# Mutating an antibody Fv against CutA

The target was the cation tolerance protein CutA from Candidatus Roizmanbacteria. Its site combined an aromatic patch, acidic loops and a neighbouring helical surface.

Target sequence: MILIYITCQSVEQAKQIGRHLLEKRLCACVNIFDHMMPMYWWPPKEGKISEDSEVVLLIKTLEEKFDEIERQVKKLHTDSTPCIFSIKVDRVSKQYYEWIKGEIV

Starting Fv: VH: EVKLVESGGGLVQPGGSLKLSCATSGFRFDYYAMYWVRQNSEKRLEWVAFIDAIGRQTFYADIVKGRFTISRDNAKNTLYLQMSRLKSEDTAMYYCTRDNKRHYTRPSDNVQFADWGQGTLVTVSA VL: DIQMTQTTSSLSASLGDRVTISCRASQDIDGDLNWYQQKPDGTVKLLIFYASFLHSGVPSRFSGSGSGTDYSLTISNLEQEDIATYFCQQSYTGSPTFGGGTKLEIL

In silico complex, binder last:
């Protein structure tokens, strides 16, 4: 299984994306973490660090779902170049993994 | 709260020039691509121009290309449209609009005109 | 350019009614269609993006559907504030283009 890490501008957007992915059976669970503060370079090549208040959306799913999830997230996301990447899960409890597989098409 | 306030419209003769401004507030202006959209007397909406968040890439509708220049001043949170060699067909209500999406590097090909100003009227007649 | 057609230019309905406004693209746009509301005072708001997703703050009585070339906006339980002209706009490819609008009046 994998975790897909996504940053969103708001809880409302994270919920909209999360609900959409669940309804399409592309994942079994999402976790939404409010109150994340990214620090990053913006505008490009100007030497300025920007700070925002954002949200983390974690998606629990199978490795083969990444490409379709990325495609779906890009439709809804309010960033033109959204932060989307996966983390491979080394070990997962057997009963939890079976549940995940059972909810995903 | 996102606010977009257009100004600079008015009556101008054919062949004349006019510069529109859009004062913005309530958001980080240098995060967003901006657009001009116009509505003619027949109520048809037409995209006019695009500028990316940092003012380096611009695109224009074919009908205004070479006559109109979109620009921005990110220090003043202001969008501009310089219009030259105006024609009667350019008579319209001009709206300043903000993209729904933040642009970190490059603009999206697709647009969602999320926020609109009240418009400023440009009339081109003798 | 992709032409967007709203064949109904004007529509009348009563408070509490359910109405559907149609939009057709000259080619398949893969759901990349937005809906806008323009009030009589000229105020424009985004209602629906990517055919069916509500923009933030839009009441749930608004819904969008469709695929390919054919799309629709449905307004359930019409309210007085829904008096407006409704425009579709494609965001699939090339220059963004708008439909001609459908003016909604409430009897």
């Amino acid at each position: 299984m994998i975790l897909i890490y996504i940053t969103c501008q708001s809880v409302e957007q994270a919920k909209q994306i999360g609900r959409h992915l669940l309804e399409k059976r592309l994942c079994a669970c999402v976790n939404i973490f409010d109150h994340m503060m990214p620090m990053y370079w913006w505008p490009p090549k100007e030497g300025k660090i920007s700070e925002d208040s954002e949200v983390v959306l974690l998606i629990k799913t199978l490795e083969e779902k990444f490409d379709e999830i990325e495609r779906q997230v890009k439709k809804l996301h309010t960033d033109s170049t959204p932060c989307i990447f996966s983390i491979k899960v080394d070990r997962v409890s057997k009963q939890y993994y079976e549940w995940i597989k059972g909810e995903i098409v | 709260e996102v606010k977009l306030v257009e100004s600079g419209g008015g009556l101008v003769q054919p062949g004349g020039s006019l510069k529109l401004s859009c004062a913005t507030s309530g958001f980080r202006f240098d995060y967003y691509a901006m657009y001009w959209v116009r509505q003619n007397s027949e109520k048809r909406l037409e995209w006019v121009a695009f500028i990316d968040a940092i003012g380096r890439q611009t695109f224009y509708a074919d009908i205004v290309k070479g006559r109109f220049t979109i620009s921005r001043d990110n220090a003043k949170n202001t969008l501009y449209l310089q219009m030259s060699r105006l024609k009667s067909e350019d008579t319209a209500m001009y709206y300043c609009t903000r993209d729904n999406k933040r642009h970190y590097t490059r603009p999206s090909d697709n647009v969602q005109f999320a926020d609109w100003g009240q418009g400023t009227l440009v009339t081109v007649s003798a | 350019d992709i032409q967007m057609t709203q064949t109904t230019s004007s529509l009348s309905a009563s408070l509490g009614d359910r109405v559907t406004i149609s939009c057709r693209a000259s080619q398949d746009i893969d759901g990349d269609l937005n809906w806008y509301q323009q009030k009589p005072d000229g105020t424009v708001k985004l209602l629906i993006f990517y055919a069916s997703f509500l923009h933030s703050g839009v009441p749930s009585r608004f819904s969008g559907s469709g695929s390919g070339t054919d799309y629709s906006l449905t307004i359930s339980n019409l309210e007085q504030e829904d008096i407006a002209t409704y425009f579709c706009q494609q965001s699939y490819t090339g220059s963004p283009t708008f439909g001609g609008g459908t003016k909604l009046e409430i009897l």

All structures and effects on binding here were a prediction model's plausible estimates, not measurements. Numbering runs sequentially along each chain. Antibody residues are marked heavy or light, and unmarked residues belong to CutA.

Initially, the heavy chain met aromatic Tyr40 and Trp42 and acidic Asp52, Glu54 and Asp79, while the light chain covered the helices around Gln16 and Leu76. Each candidate was built from, and compared with, the baseline: the best design so far.

## Light L54V

Light Leu54, in CDR-L2, hydrogen-bonded to Gln16 through its backbone. With valine, predicted affinity was essentially unchanged, and the baseline stayed. The bond persisted, presumably because it needed no particular side chain.

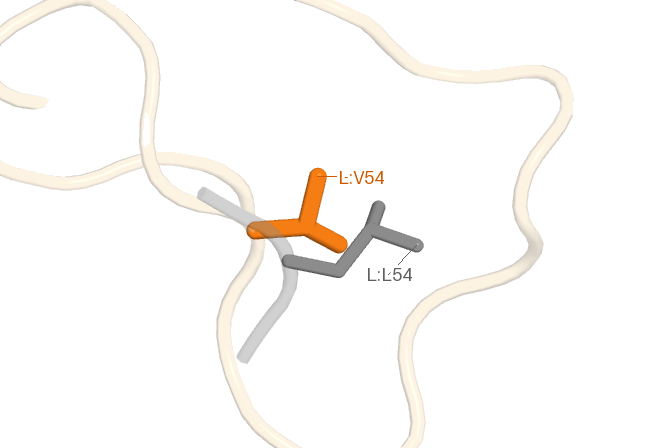
Light L54V, old side chain gray and new orange, with no target residue (blue elsewhere) near enough to draw. Throughout, dashed lines are the polar contacts of just the one model drawn; the discussion ignores those that don't recur across predictions.

## Heavy Y31D + light F49W

Heavy Tyr31, in CDR-H1, hydrogen-bonded to Tyr40 and Asp52 and lay against Trp42; light Phe49, in the framework, touched Leu76. The candidate ranked far lower and was dropped. It could not be placed reliably on CutA. Acid near Asp52 or extra bulk near Leu76 might have been responsible.

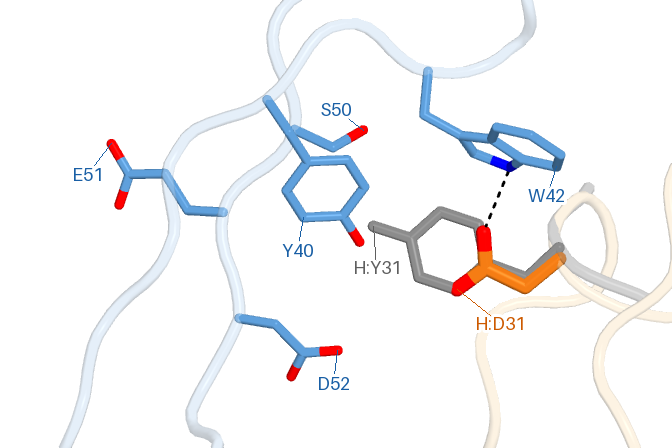
Heavy Y31D beside Tyr40, Trp42 and Asp52.

## Heavy I54G + K101S + R106T

Heavy Ile54, in CDR-H2, rested on Trp42 and Pro44. In CDR-H3, heavy Lys101 bonded to the Lys74 backbone and touched Thr78, while heavy Arg106 lacked a stable partner. Predicted affinity decreased sharply, so none was kept. No trustworthy arrangement emerged; the smaller side chains perhaps gave up too much contact surface.

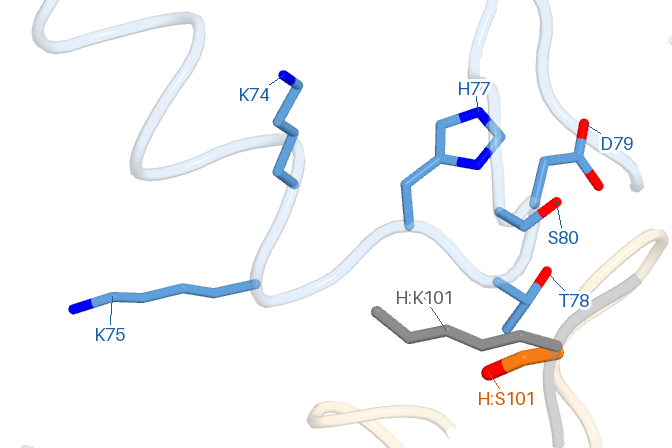
Heavy K101S near Lys74 and Thr78.

## Heavy N100R

Heavy Asn100, in CDR-H3, only grazed Thr78. The modelled interface improved, and this candidate became the baseline. Arginine hydrogen-bonded to the Leu76 backbone, probably because its length brought a donor within reach of the carbonyl.

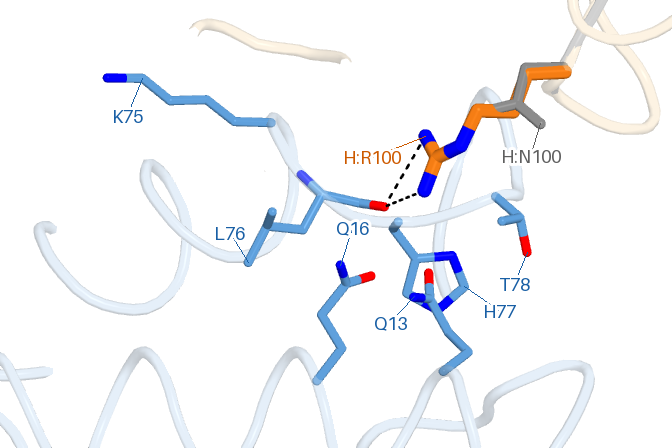
Heavy N100R beside Leu76 and Thr78.

## Heavy I54V + R56D + Y104G

Heavy Ile54 now contacted Pro43 and Pro44, heavy Arg56 brushed Pro44 and Glu46, and heavy Tyr104 leaned on Ser80. The ranking hardly moved, and the baseline stood. Valine met Trp42, aspartate found no lasting partner, and the glycine backbone bonded to Ser80. New bonds to Lys75 and His77 may have offset contacts lost by heavy His103.

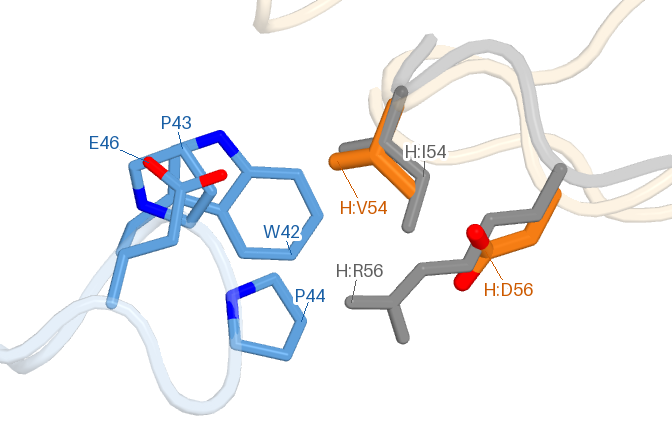
Heavy I54V + R56D near Trp42, Pro43, Pro44 and Glu46.

## Heavy D30N

Heavy Asp30, in CDR-H1, used its backbone to hydrogen-bond to Trp42. Predicted binding held level, and the mutation was set aside. Asparagine kept that bond, suggesting that the charge mattered little.

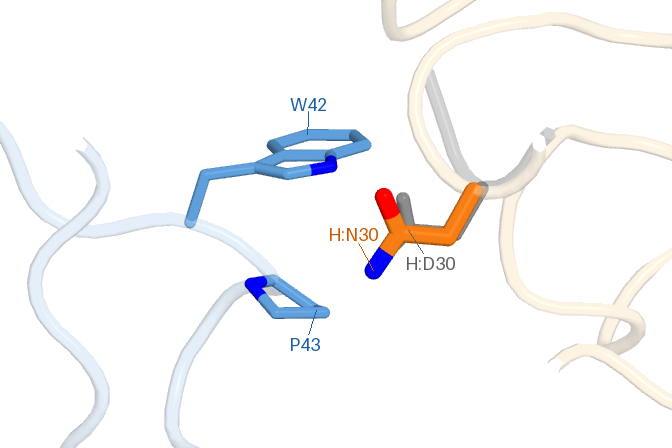
Heavy D30N beside Trp42 and Pro43.

## Heavy D52G + H103F + light F53H

Heavy Asp52 had no regular contact. Heavy His103 lay against Tyr40 and Trp42, hydrogen-bonding to the former, and light Phe53 touched His20 and Leu76. This candidate ranked about equally and was not adopted. Phenylalanine lost the Tyr40 bond but added contact with Asp79, while the new histidine bonded to His20. Gains and losses possibly cancelled.

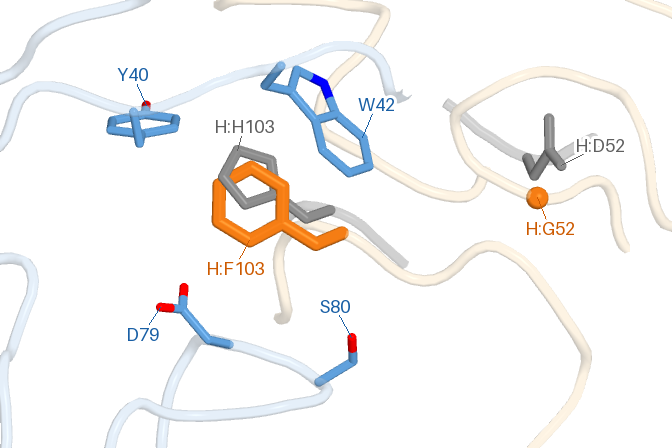
Heavy H103F + D52G with Tyr40, Trp42 and Asp79.

## Heavy Y31F + R102Y + light D30N

Heavy Tyr31 bonded to Tyr40 and Asp52, and heavy Arg102, in CDR-H3, formed salt bridges with Asp52, Glu54 and Asp79. Light Asp30, in CDR-L1, had no consistent partner. The modelled interface deteriorated severely, and the baseline remained. Both new rings made contact, but those hydrogen bonds and salt bridges vanished. Losing a positive charge among acids was a likely cause, though not isolated here.

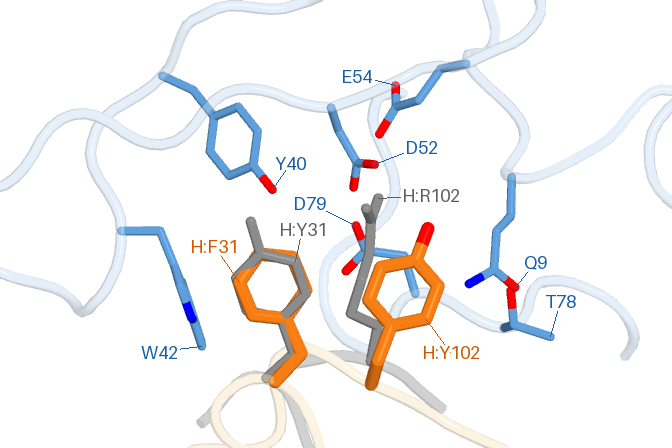
Heavy R102Y + Y31F among Tyr40, Asp52, Glu54 and Asp79.

## Heavy D30N + H103F

Heavy Asp30 held its backbone bond to Trp42, while heavy His103 engaged Tyr40, Trp42 and Ser80. The pair was predicted to boost binding and entered the baseline. Asparagine preserved the bond, phenylalanine nestled against Tyr40, Trp42 and Asp79, and heavy Tyr31 switched a hydrogen bond from Asp52 to Ser50. A nonpolar ring plausibly suited the aromatic patch, but each mutation had appeared in a neutral candidate, so neither earned sole credit.

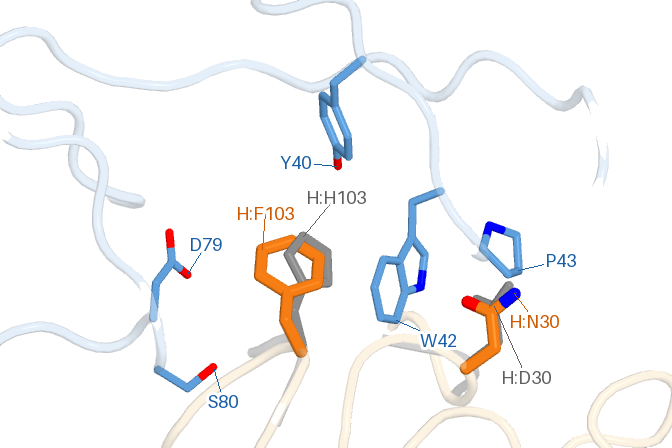
Heavy H103F + D30N around Tyr40, Trp42 and Asp79.

## Heavy Y104T + N110L + light G94V

Heavy Tyr104 touched Trp42 and Pro44, its backbone bonding to Ser80. Neither heavy Asn110 in CDR-H3 nor light Gly94 in CDR-L3 reliably reached CutA. Predicted affinity increased, and all three were carried forward. Threonine hydrogen-bonded to Ser80, leucine lay against Lys75, and valine stayed unengaged. Heavy Ala53 and heavy Thr105 also gained contact with Trp42, so the loops may have settled more snugly.

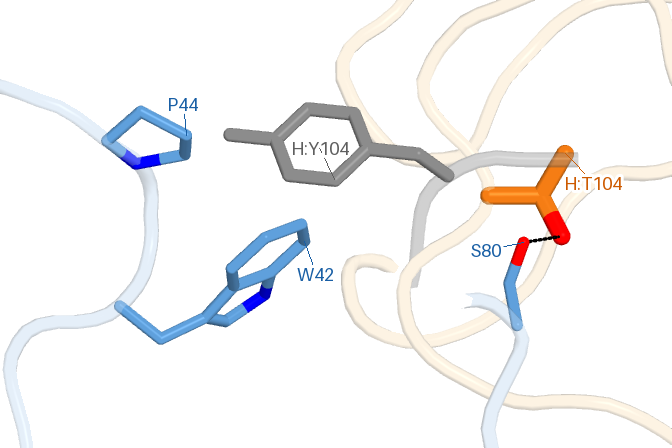
Heavy Y104T near Trp42, Pro44 and Ser80.

## Heavy R102Y + T104L

Heavy Arg102 bridged the acidic cluster, and heavy Thr104 bonded to Ser80. Ranking far lower, this candidate was discarded. Tyrosine retained backbone bonds to Thr78 and Ser80, and leucine contacted Ser80, but the salt bridges disappeared. Lost charge pairing again seemed the likeliest explanation.

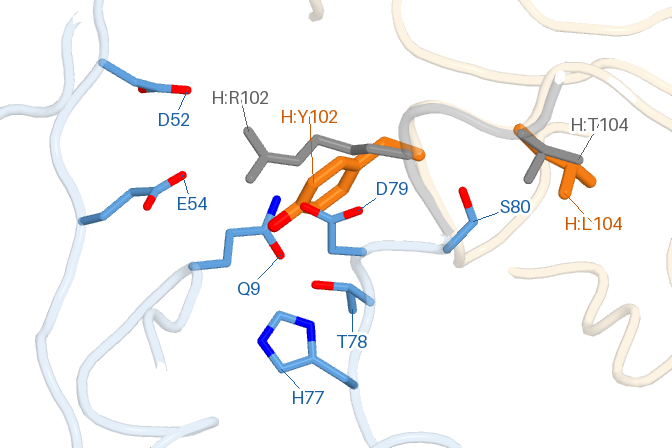
Heavy R102Y + T104L with Asp52, Glu54, Asp79 and Ser80.

## Heavy Y31A + light D32N + L54A

Heavy Tyr31 contacted Tyr40, Trp42 and Ser50, light Asp32 formed a salt bridge with Lys75, and the backbone of light Leu54 bonded to Gln16. The set was predicted to diminish binding and was left behind. Heavy Ala31 merely skimmed Trp42 and light Asn32 lost Lys75, while the Gln16 bond survived. Either the missing ring or the missing charge could have accounted for the decline.

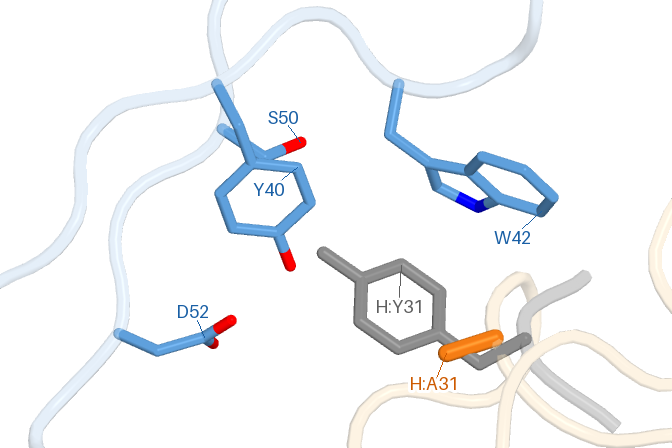
Heavy Y31A beside Tyr40, Trp42 and Ser50.

## Light F53L

Light Phe53, in CDR-L2, covered Gln16, His20 and Leu76. The modelled interface was about as good, leaving the baseline in place. Leucine touched only Leu76, but light Phe49 picked up Gln16, perhaps compensating.

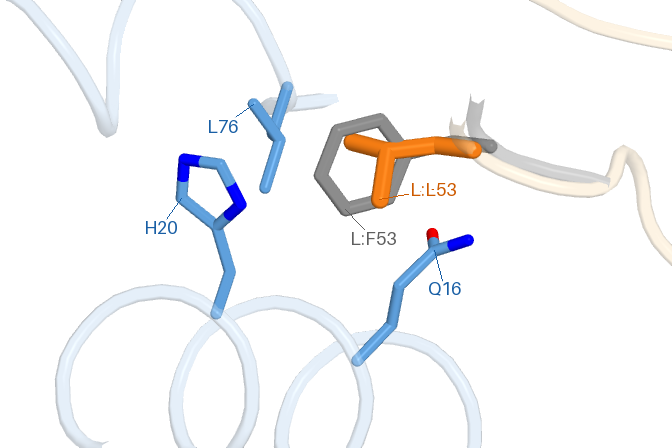
Light F53L facing Gln16, His20 and Leu76.

## Heavy R100E + light D32S + F49Y

Heavy Arg100 bonded to the Leu76 backbone, light Asp32 paired with Lys75, and light Phe49 rested on Leu76. Predicted affinity decreased, and the baseline was retained. Glutamate, which could not donate to a carbonyl, kept only contact with Thr78, and serine lost the salt bridge. Tyrosine's new bond to Gln16 apparently fell short of repaying these losses.

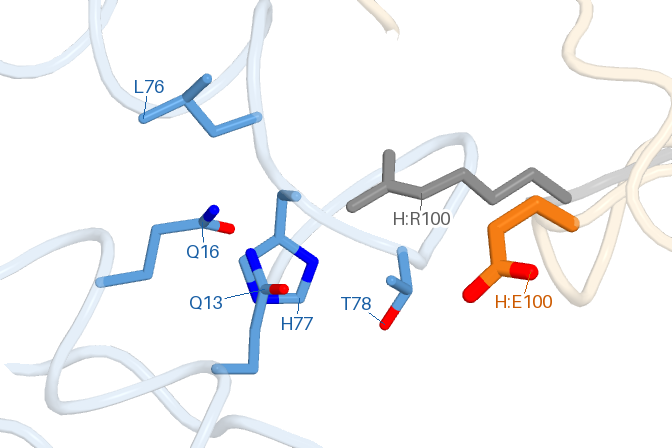
Heavy R100E near Leu76 and Thr78.

## Heavy R102G

Heavy Arg102 touched Gln9 and paired with Asp52, Glu54 and Asp79. With glycine, the modelled interface deteriorated greatly, and arginine stayed. Backbone bonds to Thr78 and Ser80 endured without the salt bridges. This single mutation showed the side chain's importance, most likely through its charge, although glycine's flexibility may also have hurt.

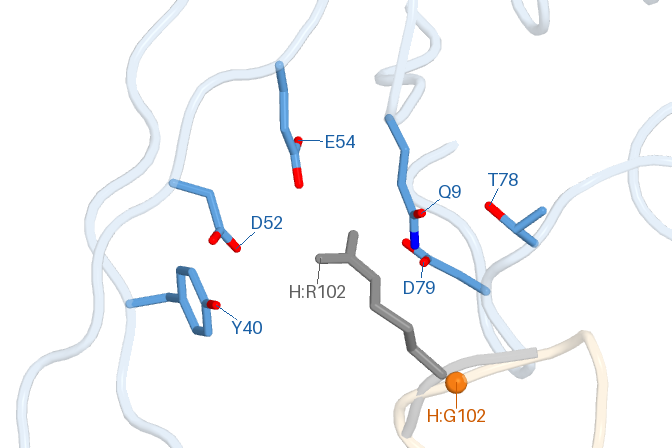
Heavy R102G amid Gln9, Asp52, Glu54 and Asp79.

## Heavy F103L

Heavy Phe103 sat against Tyr40, Trp42 and Asp79. The leucine candidate ranked lower and was not kept. Leucine reached only Trp42, suggesting that spanning the patch took a flat ring and that hydrophobicity alone was insufficient.

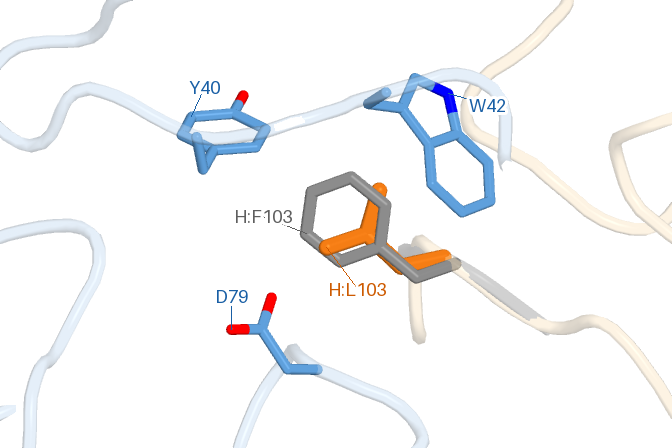
Heavy F103L beside Tyr40, Trp42 and Asp79.

## The final design and what the predictions favored

The best design carried heavy D30N + N100R + H103F + Y104T + N110L and light G94V. It ranked far higher than the start, with a confidently predicted interface.

Final Fv: VH: EVKLVESGGGLVQPGGSLKLSCATSGFRFNYYAMYWVRQNSEKRLEWVAFIDAIGRQTFYADIVKGRFTISRDNAKNTLYLQMSRLKSEDTAMYYCTRDRKRFTTRPSDLVQFADWGQGTLVTVSA VL: DIQMTQTTSSLSASLGDRVTISCRASQDIDGDLNWYQQKPDGTVKLLIFYASFLHSGVPSRFSGSGSGTDYSLTISNLEQEDIATYFCQQSYTVSPTFGGGTKLEIL

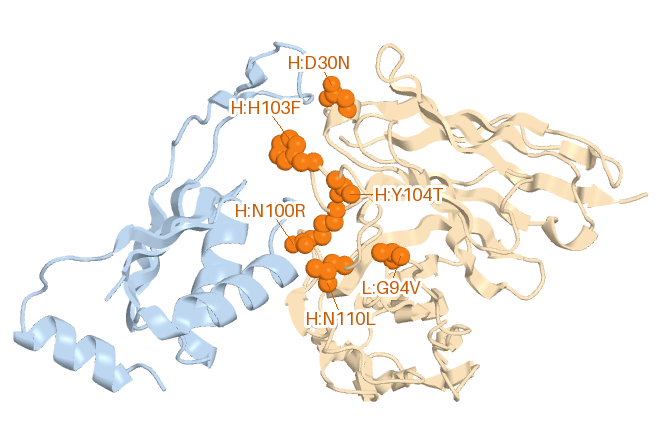
The final complex, with CutA pale blue, the Fv pale orange and mutated side chains as orange spheres.

The predictions most clearly favored arginine at heavy 102, facing Asp52, Glu54 and Asp79. They also preferred a long hydrogen-bond donor, arginine, at heavy 100 for the Leu76 backbone, and an aromatic ring at heavy 103 against Tyr40 and Trp42.

Support for heavy Tyr31 on that same patch, heavy Thr104 at Ser80, and heavy Leu110 and acidic light Asp32 around Lys75 was less direct, coming from combined mutations. Heavy 30 and light 54, which bonded through their backbones, tolerated similar side chains, and light 53 accepted leucine.

The predictions argued against removing the positive charge from the acidic cluster, trading rings on the aromatic patch for smaller side chains, and, more tentatively, placing acids at heavy 31 or heavy 100.